A tryptophan projected from one helix of the target, a hemerythrin domain-containing protein from Chitinophagaceae, into the site addressed by a 71-residue minibinder. Leucines and histidines lay near it, with lysines and arginines around the rim. All structures and outcomes were computed rather than measured, each effect coming from a comparison of predicted interfaces.

The target sequence was: MNEEKKPIKRSKELTPLSKEHHEGLLFGWKIKQGLKNGTDHALIARYIQWFWDNDLQMHFRKEEAILAPHLSGGNEWVQRMFADHAAIKVLVEQCAKTIDENSFIKLADAVHDHIRFEERILFPYAEKEIPAETLAAMFEELNKIDKKATWEDEFWMRK

The starting binder, and first running best, was: MYKLTEEQKEIFYELAAYSMGYENRELAQFRIDFLEKLDKEDIKSFLEFVPSPNENEKAKELLKKLIKALN

Folding the sequences together gives this model.
């Protein structure tokens, strides 16, 4: 029997996290666009720190505090989630120290790969393992509106 | 700015479902809103960066189809 790969279906309950993943993918793209546009590295480094402080860190905290407790701590994908989060934090810190193209690219790639892992592997696993009533309770916590600061300088746009 | 045609949006919705788990069109709409702030060349750049087609031949096909439609 030939079966084509099917589209990824995201449960309603995890859509708040998936919407935040859109911003994470944009983050990686914006960094690379800034480099392509010749943007001052100091500006890119400030954007990276701003995104960590105002978006990405909170996103990781939600996954660690709201999602992970309902999964086995010994599960390899849960362990990878925590490891990726820690590695990305280190890369953010490295970007602030070295303020260079190589560190920016490493961070952008790490965030991109991490989000792909969560969307294609971790979240499907979670949707299968977590009972429906528990997912619904998680949704109430995940769907709370977070006020986010805005970033004004759209250095990723061409003139 | 570049406004996507309905045909281009339909291709994008299908691509997003295969590559990013955005089968729900409301989830995909946030991405369309961002894309429509960009010009054609930046849309192409974003589409080549964000989808990771290495493990999905359908996603590769849809990406090529959408890039062609933007030309």
């Amino acid at each position: 029997m030939n079966e084509e790969k099917k589209p990824i279906k995201r449960s309603k309950e995890l859509t708040p996290l998936s919407k935040e993943h859109h911003e994470g993918l944009l983050f990686g793209w914006k960094i690379k666009q800034g480099l392509k546009n010749g943007t001052d590295h100091a500006l890119i480094a400030r954007y990276i720190q701003w995104f960590w402080d105002n978006d990405l860190q909170m996103h990781f905290r939600k996954e660690e505090a709201i999602l992970a407790p309902h999964l086995s701590g010994g599960n390899e994908w849960v362990q990878r989630m925590f490891a990726d989060h820690a590695a990305i934090k280190v890369l953010v810190e490295q970007c602030a120290k070295t303020i260079d193209e190589n560190s920016f690219i490493k961070l952008a790639d790490a965030v991109h790969d991490h989000i792909r892992f969560e969307e294609r592997i971790l979240f499907p696993y979670a949707e299968k393992e977590i009972p429906a009533e528990t997912l619904a309770a998680m949704f109430e916590e995940l769907n709370k509106i977070d006020k986010k600061a805005t970033w004004e300088d759209e250095f990723w746009m061409r003139k | 700015m570049y406004k996507l045609t309905e045909e281009q949006k339909e291709i994008f919705y299908e691509l997003a479902a295969y590559s990013m788990g955005y089968e729900n069109r409301e989830l995909a709409q946030f991405r369309i809103d961002f894309l429509e702030k960009l010009d054609k060349e930046d849309i192409k750049s974003f589409l080549e960066f964000v989808p990771s087609p290495n493990e999905n031949e359908k996603a590769k096909e849809l990406l090529k189809k959408l890039i062609k439609a933007l030309n």

Once alanine 17 to glycine, glutamate 23 to serine and phenylalanine 46 to methionine were introduced, the binder was predicted to be neither tighter nor weaker. Gly17 kept a backbone hydrogen bond with target Ile8, and residue 23 remained peripheral. Met46 covered target Leu26 and Trp29 as the ring had, suggesting that another hydrophobic side chain could serve there. Like every candidate that brought no gain, this one was set aside.

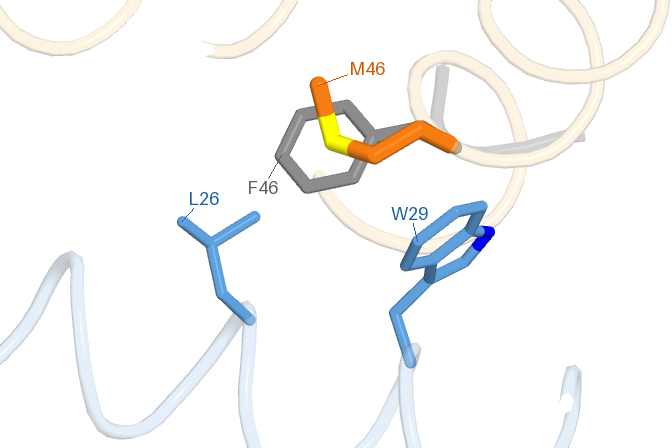
Phenylalanine 46 to methionine beside target Leu26 and Trp29, with the old side chain gray, the new orange and target residues blue. Here and below, any dashes link polar atoms that lie close in one sampled model; the description keeps to bonds found in a majority of the models.

With valine 50 to phenylalanine, the candidate was predicted to bind much like the running best. Valine had rested on target Leu25, whereas the larger ring only grazed target His22.

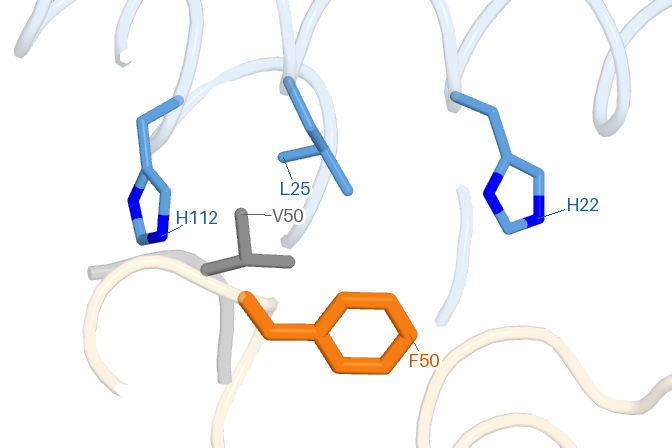
Valine 50 to phenylalanine, with target His22, Leu25 and His112.

In this binder, aspartate 39 to glutamate, glutamate 41 to tryptophan and phenylalanine 46 to serine greatly reduced predicted binding. The complex could not be placed reliably. Loss of the ring against target Leu26 and Trp29 was a plausible cause, as was disturbance of the salt bridge from Asp39 to target Arg158.

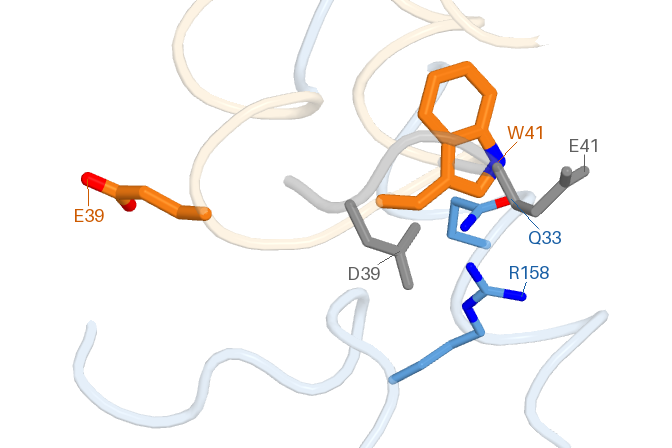
Glutamate 41 to tryptophan and aspartate 39 to glutamate, laid onto the earlier pose near target Gln33 and Arg158.

For the candidate carrying phenylalanine 30 to leucine, phenylalanine 34 to asparagine and serine 52 to threonine, computed affinity decreased. Its binding mode was uncertain. Phe30 had lacked a steady partner, but Ser52 had engaged target Arg116, and Phe34 had covered target Leu26 and Trp29, a surface probably ill suited to polar asparagine.

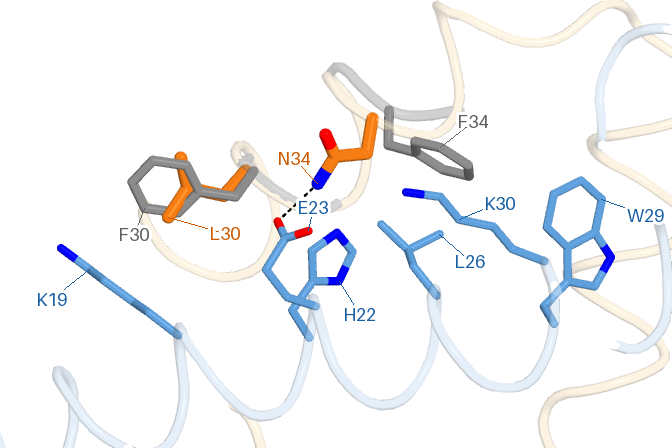
Phenylalanine 34 to asparagine and phenylalanine 30 to leucine, with target His22, Leu26 and Trp29.

Phenylalanine 30 to valine, phenylalanine 34 to leucine and phenylalanine 46 to arginine sent predicted binding far below the running best. No dependable pose emerged. Both rings over target Leu26 and Trp29 were gone, and placing a charge on that hydrophobic patch was probably costly.

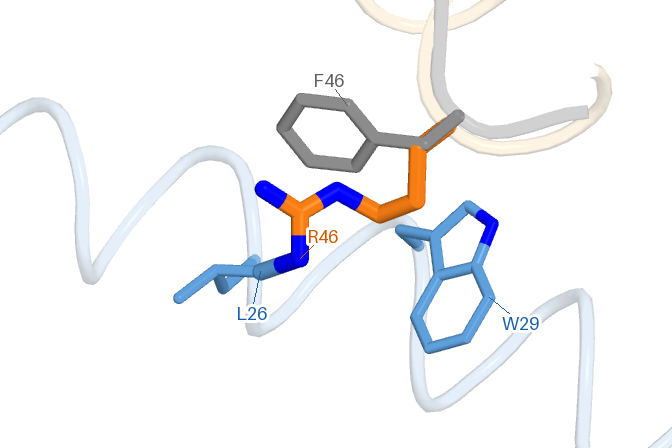
Phenylalanine 46 to arginine, with target Leu26 and Trp29.

Modelled affinity following phenylalanine 49 to tryptophan turned out higher. The indole preserved contacts with target Gly28, Trp29, Lys32 and His112, reached target Ala108, and hydrogen-bonded to the backbone of target Leu25. Its larger surface and ring NH could both have helped. This candidate became the running best.

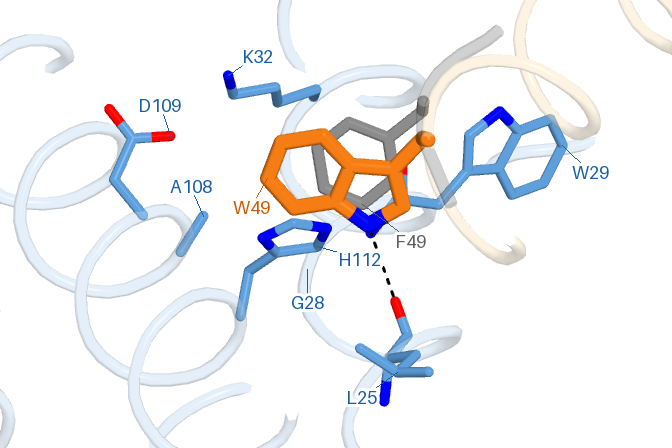
Phenylalanine 49 to tryptophan, with target Leu25, Trp29, Ala108 and His112.

Once glutamate 23 to methionine, arginine 31 to serine and lysine 58 to tryptophan were introduced, predicted binding was neither tighter nor weaker. Met23 settled against target Pro7 and Lys9, while Trp58 merely brushed target Lys5. Ser31 hydrogen-bonded to target His22 but gave up arginine's salt bridge with target Glu23, so gains and losses may have cancelled.

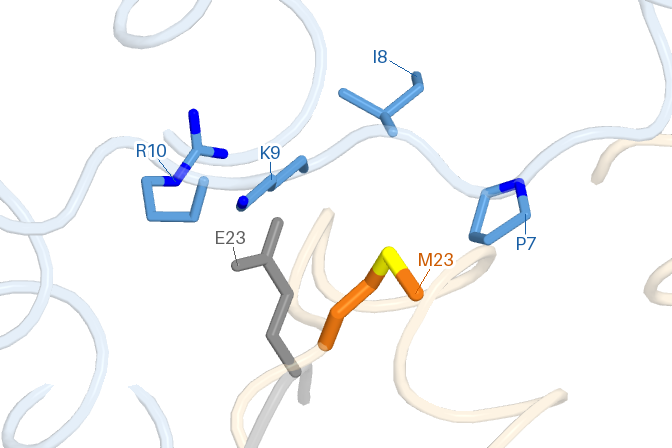
Glutamate 23 to methionine, with target Pro7 through Arg10.

With aspartate 42 to glutamate and glutamate 55 to tryptophan, the candidate was predicted to bind far more loosely. Asp42 had engaged target Gln33, Lys36 and Arg158, whereas the longer glutamate bonded only to the Arg158 backbone. Trp55 forfeited salt bridges with target Arg116 and Arg120. Lost charge pairing at either site could explain the decline.

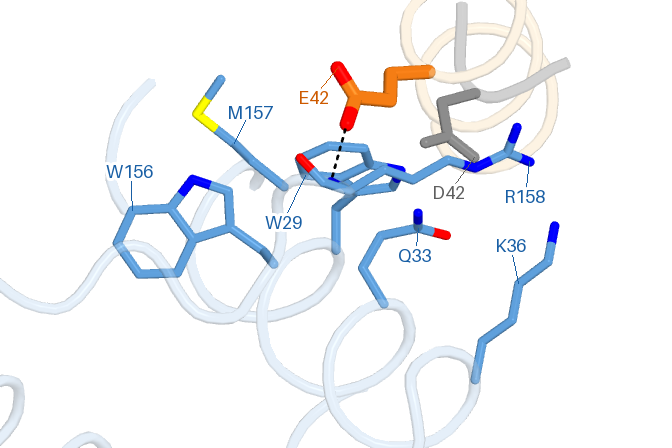
Aspartate 42 to glutamate, with target Gln33, Lys36 and Arg158.

In this binder, asparagine 54 to serine did not appreciably alter predicted binding. Neither side chain at this loop position made steady contact with the target.

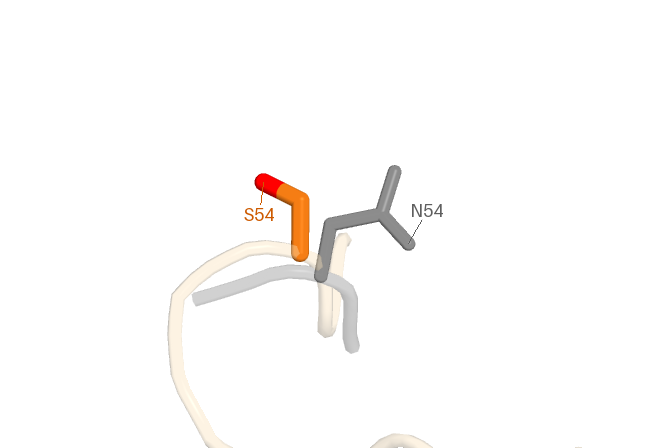
Asparagine 54 to serine, with no target residue close enough to draw.

For the phenylalanine 30 to leucine candidate, computed affinity was maintained. The ring had only skimmed target Glu23, and leucine found no lasting partner. The earlier loss involving this mutation therefore probably arose at binder position 34 or 52.

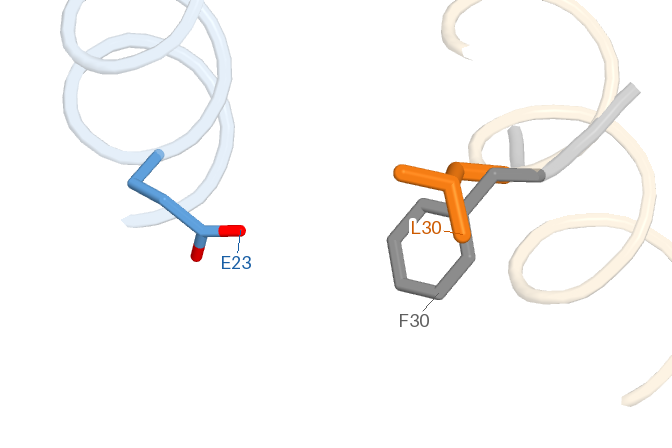
Phenylalanine 30 to leucine, with target Glu23.

Serine 45 to tyrosine and serine 52 to threonine brought predicted binding sharply down. Tyr45 lay against target Trp29 without serine's hydrogen bond to it, and Thr52 lost the hydrogen bond to target His112 and most contact with target Arg116. One or both positions may have required a small hydroxyl side chain.

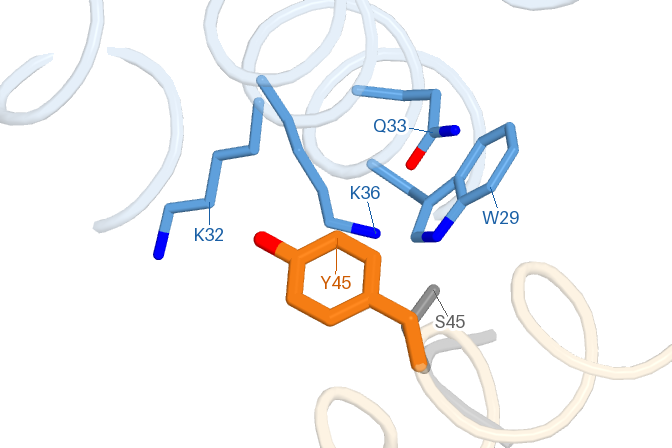
Serine 45 to tyrosine, with target Trp29, Lys32, Gln33 and Lys36.

Modelled affinity following glutamate 23 to tyrosine and leucine 27 to isoleucine turned out much higher. Where glutamate had hardly reached the target's N-terminal loop, Tyr23 lay on its Pro7 and made a backbone hydrogen bond with its Ile8. Ile27 kept target Lys19 and exchanged target His22 for Ser18. Aromatic rings pair well with proline, which offered an explanation, although neither mutation was tested alone. Both entered the running best.

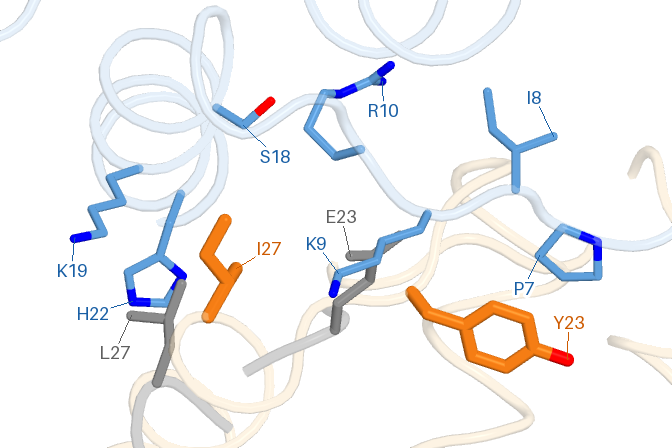
Glutamate 23 to tyrosine and leucine 27 to isoleucine, with target Pro7, Ile8, Ser18 and Lys19.

Once aspartate 39 to threonine and glutamate 57 to aspartate were introduced, the binder was predicted to be much weaker. Neutral Thr39 lost the salt bridge with target Arg158, and Asp57 lost glutamate's contact with target Glu4. Charge may have mattered at the first position and reach at the second.

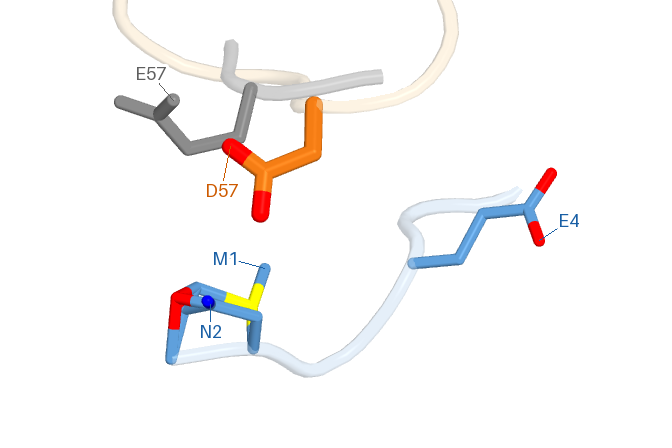
Glutamate 57 to aspartate, with target Met1, Asn2 and Glu4.

With serine 19 to aspartate and glutamate 57 to lysine, the candidate was predicted to bind more loosely. Asp19 formed salt bridges with target Arg116 and Arg120, serine's hydrogen-bonding partners. However, Lys57 scarcely met target Glu4, and binder Gly21 and Tyr22 parted from target Ile8, losses that apparently outweighed the added charge pairing.

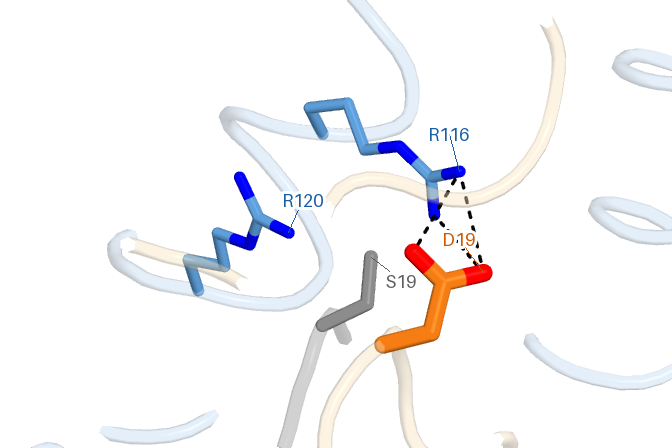
Serine 19 to aspartate, with target Arg116 and Arg120.

In this binder, tyrosine 23 to valine and phenylalanine 30 to tyrosine reduced predicted binding. Val23 held neither Pro7 nor Ile8 of the target, and Tyr30 gave up the packing that Phe30 had by then acquired against target His22. This fitted a role for Tyr23 without isolating it.

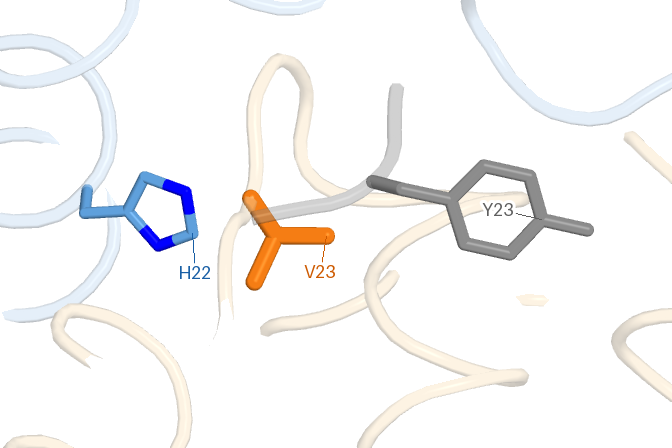
Tyrosine 23 to valine near target His22, with the old binder laid onto the new pose.

For the candidate carrying phenylalanine 30 to leucine, proline 51 to phenylalanine and asparagine 54 to serine, computed affinity increased. The mutated residues' own contacts did not explain this: Leu30 stayed on target His22, residue 51 still had no steady partner, and Ser54 only grazed target Arg116. Elsewhere, binder Met20 gained target Leu25 and binder Tyr23 gained a backbone hydrogen bond with target Arg10, suggesting an indirect adjustment of the fit. All three mutations were carried forward.

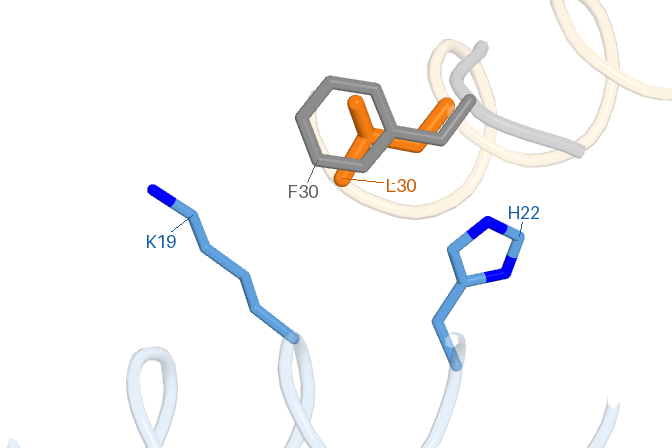
Phenylalanine 30 to leucine, with target Lys19 and His22.

Methionine 20 to serine, tyrosine 22 to tryptophan and arginine 31 to asparagine left predicted binding far below the running best. Ser20 lost methionine's packing against target Leu25, Arg116 and Glu119, and residue 22 moved from target Ile8, Arg10 and Glu119 to target His22 and Leu25. Since Asn31 still touched target His22, the first two mutations seemed the likelier causes.

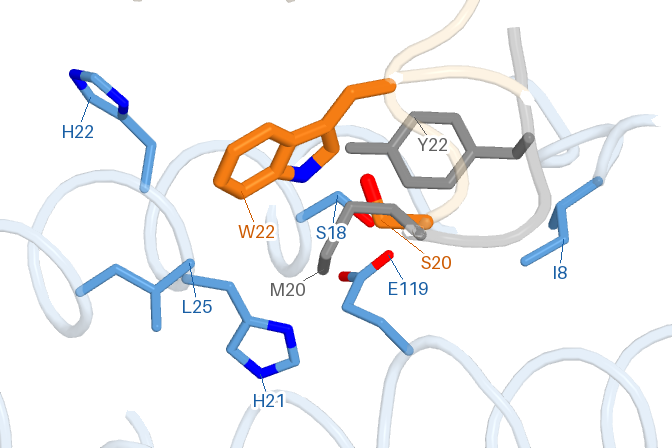
Tyrosine 22 to tryptophan and methionine 20 to serine near target Ile8, His22, Leu25 and Glu119, with the old binder laid onto the new pose.

Modelled affinity following arginine 31 to phenylalanine and tryptophan 49 to phenylalanine turned out essentially unchanged. Phe49 no longer reached target Ala108, while Phe31 extended arginine's contact with target His22 to Leu25 and Leu26. The added packing may have offset the smaller ring at 49, and the running best stood.

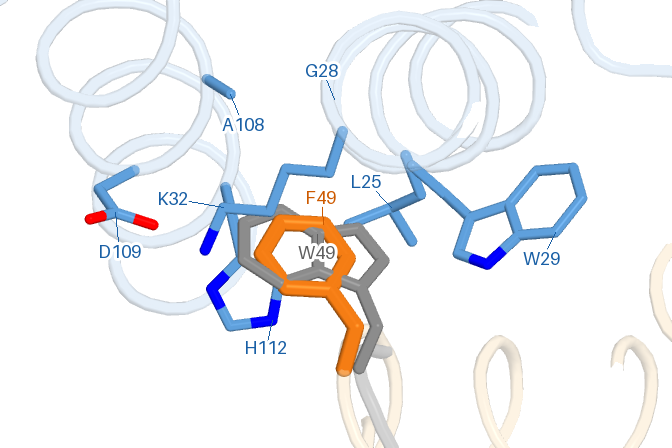
Tryptophan 49 to phenylalanine, with target Trp29, Lys32, Ala108 and His112.

The best design overall combined the new Tyr23, Ile27, Leu30, Trp49, Phe51 and Ser54, and was predicted to bind far better than the starting binder, with a confidently modelled interface.

Its sequence was: MYKLTEEQKEIFYELAAYSMGYYNREIAQLRIDFLEKLDKEDIKSFLEWVFSPSENEKAKELLKKLIKALN

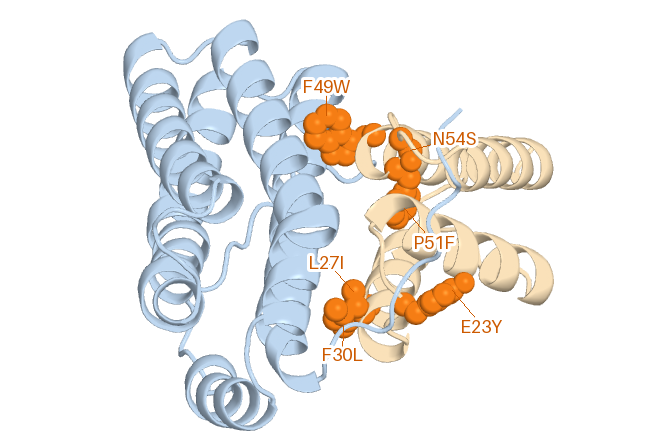
The whole final complex, with the target pale blue, the binder pale orange and side chains differing from the start as orange spheres.

The predictions favored hydrophobic cover for target Leu26 and Trp29, supplied by binder Phe34 and Phe46, with methionine apparently tolerated at 46, and a large aromatic at 49, preferably tryptophan, reaching target Ala108 and His112. They also favored binder Tyr22 and Tyr23 along the target's N-terminal loop, supported by hydrophobic Met20 and Ile27. At the rim, the preferred binder residues were acidic, with Asp39 and Asp42 facing target Arg158, and Glu55 facing target Arg116 and Arg120. Binder positions 30, 31, 50 and 54 accepted some substitution. The changes to avoid, each inferred from combined mutations, were polar or charged residues at binder positions 34 and 46, small ones at 20, bulkier replacements for Ser45 and Ser52, and even conservative changes to Asp39, Asp42 or Glu57.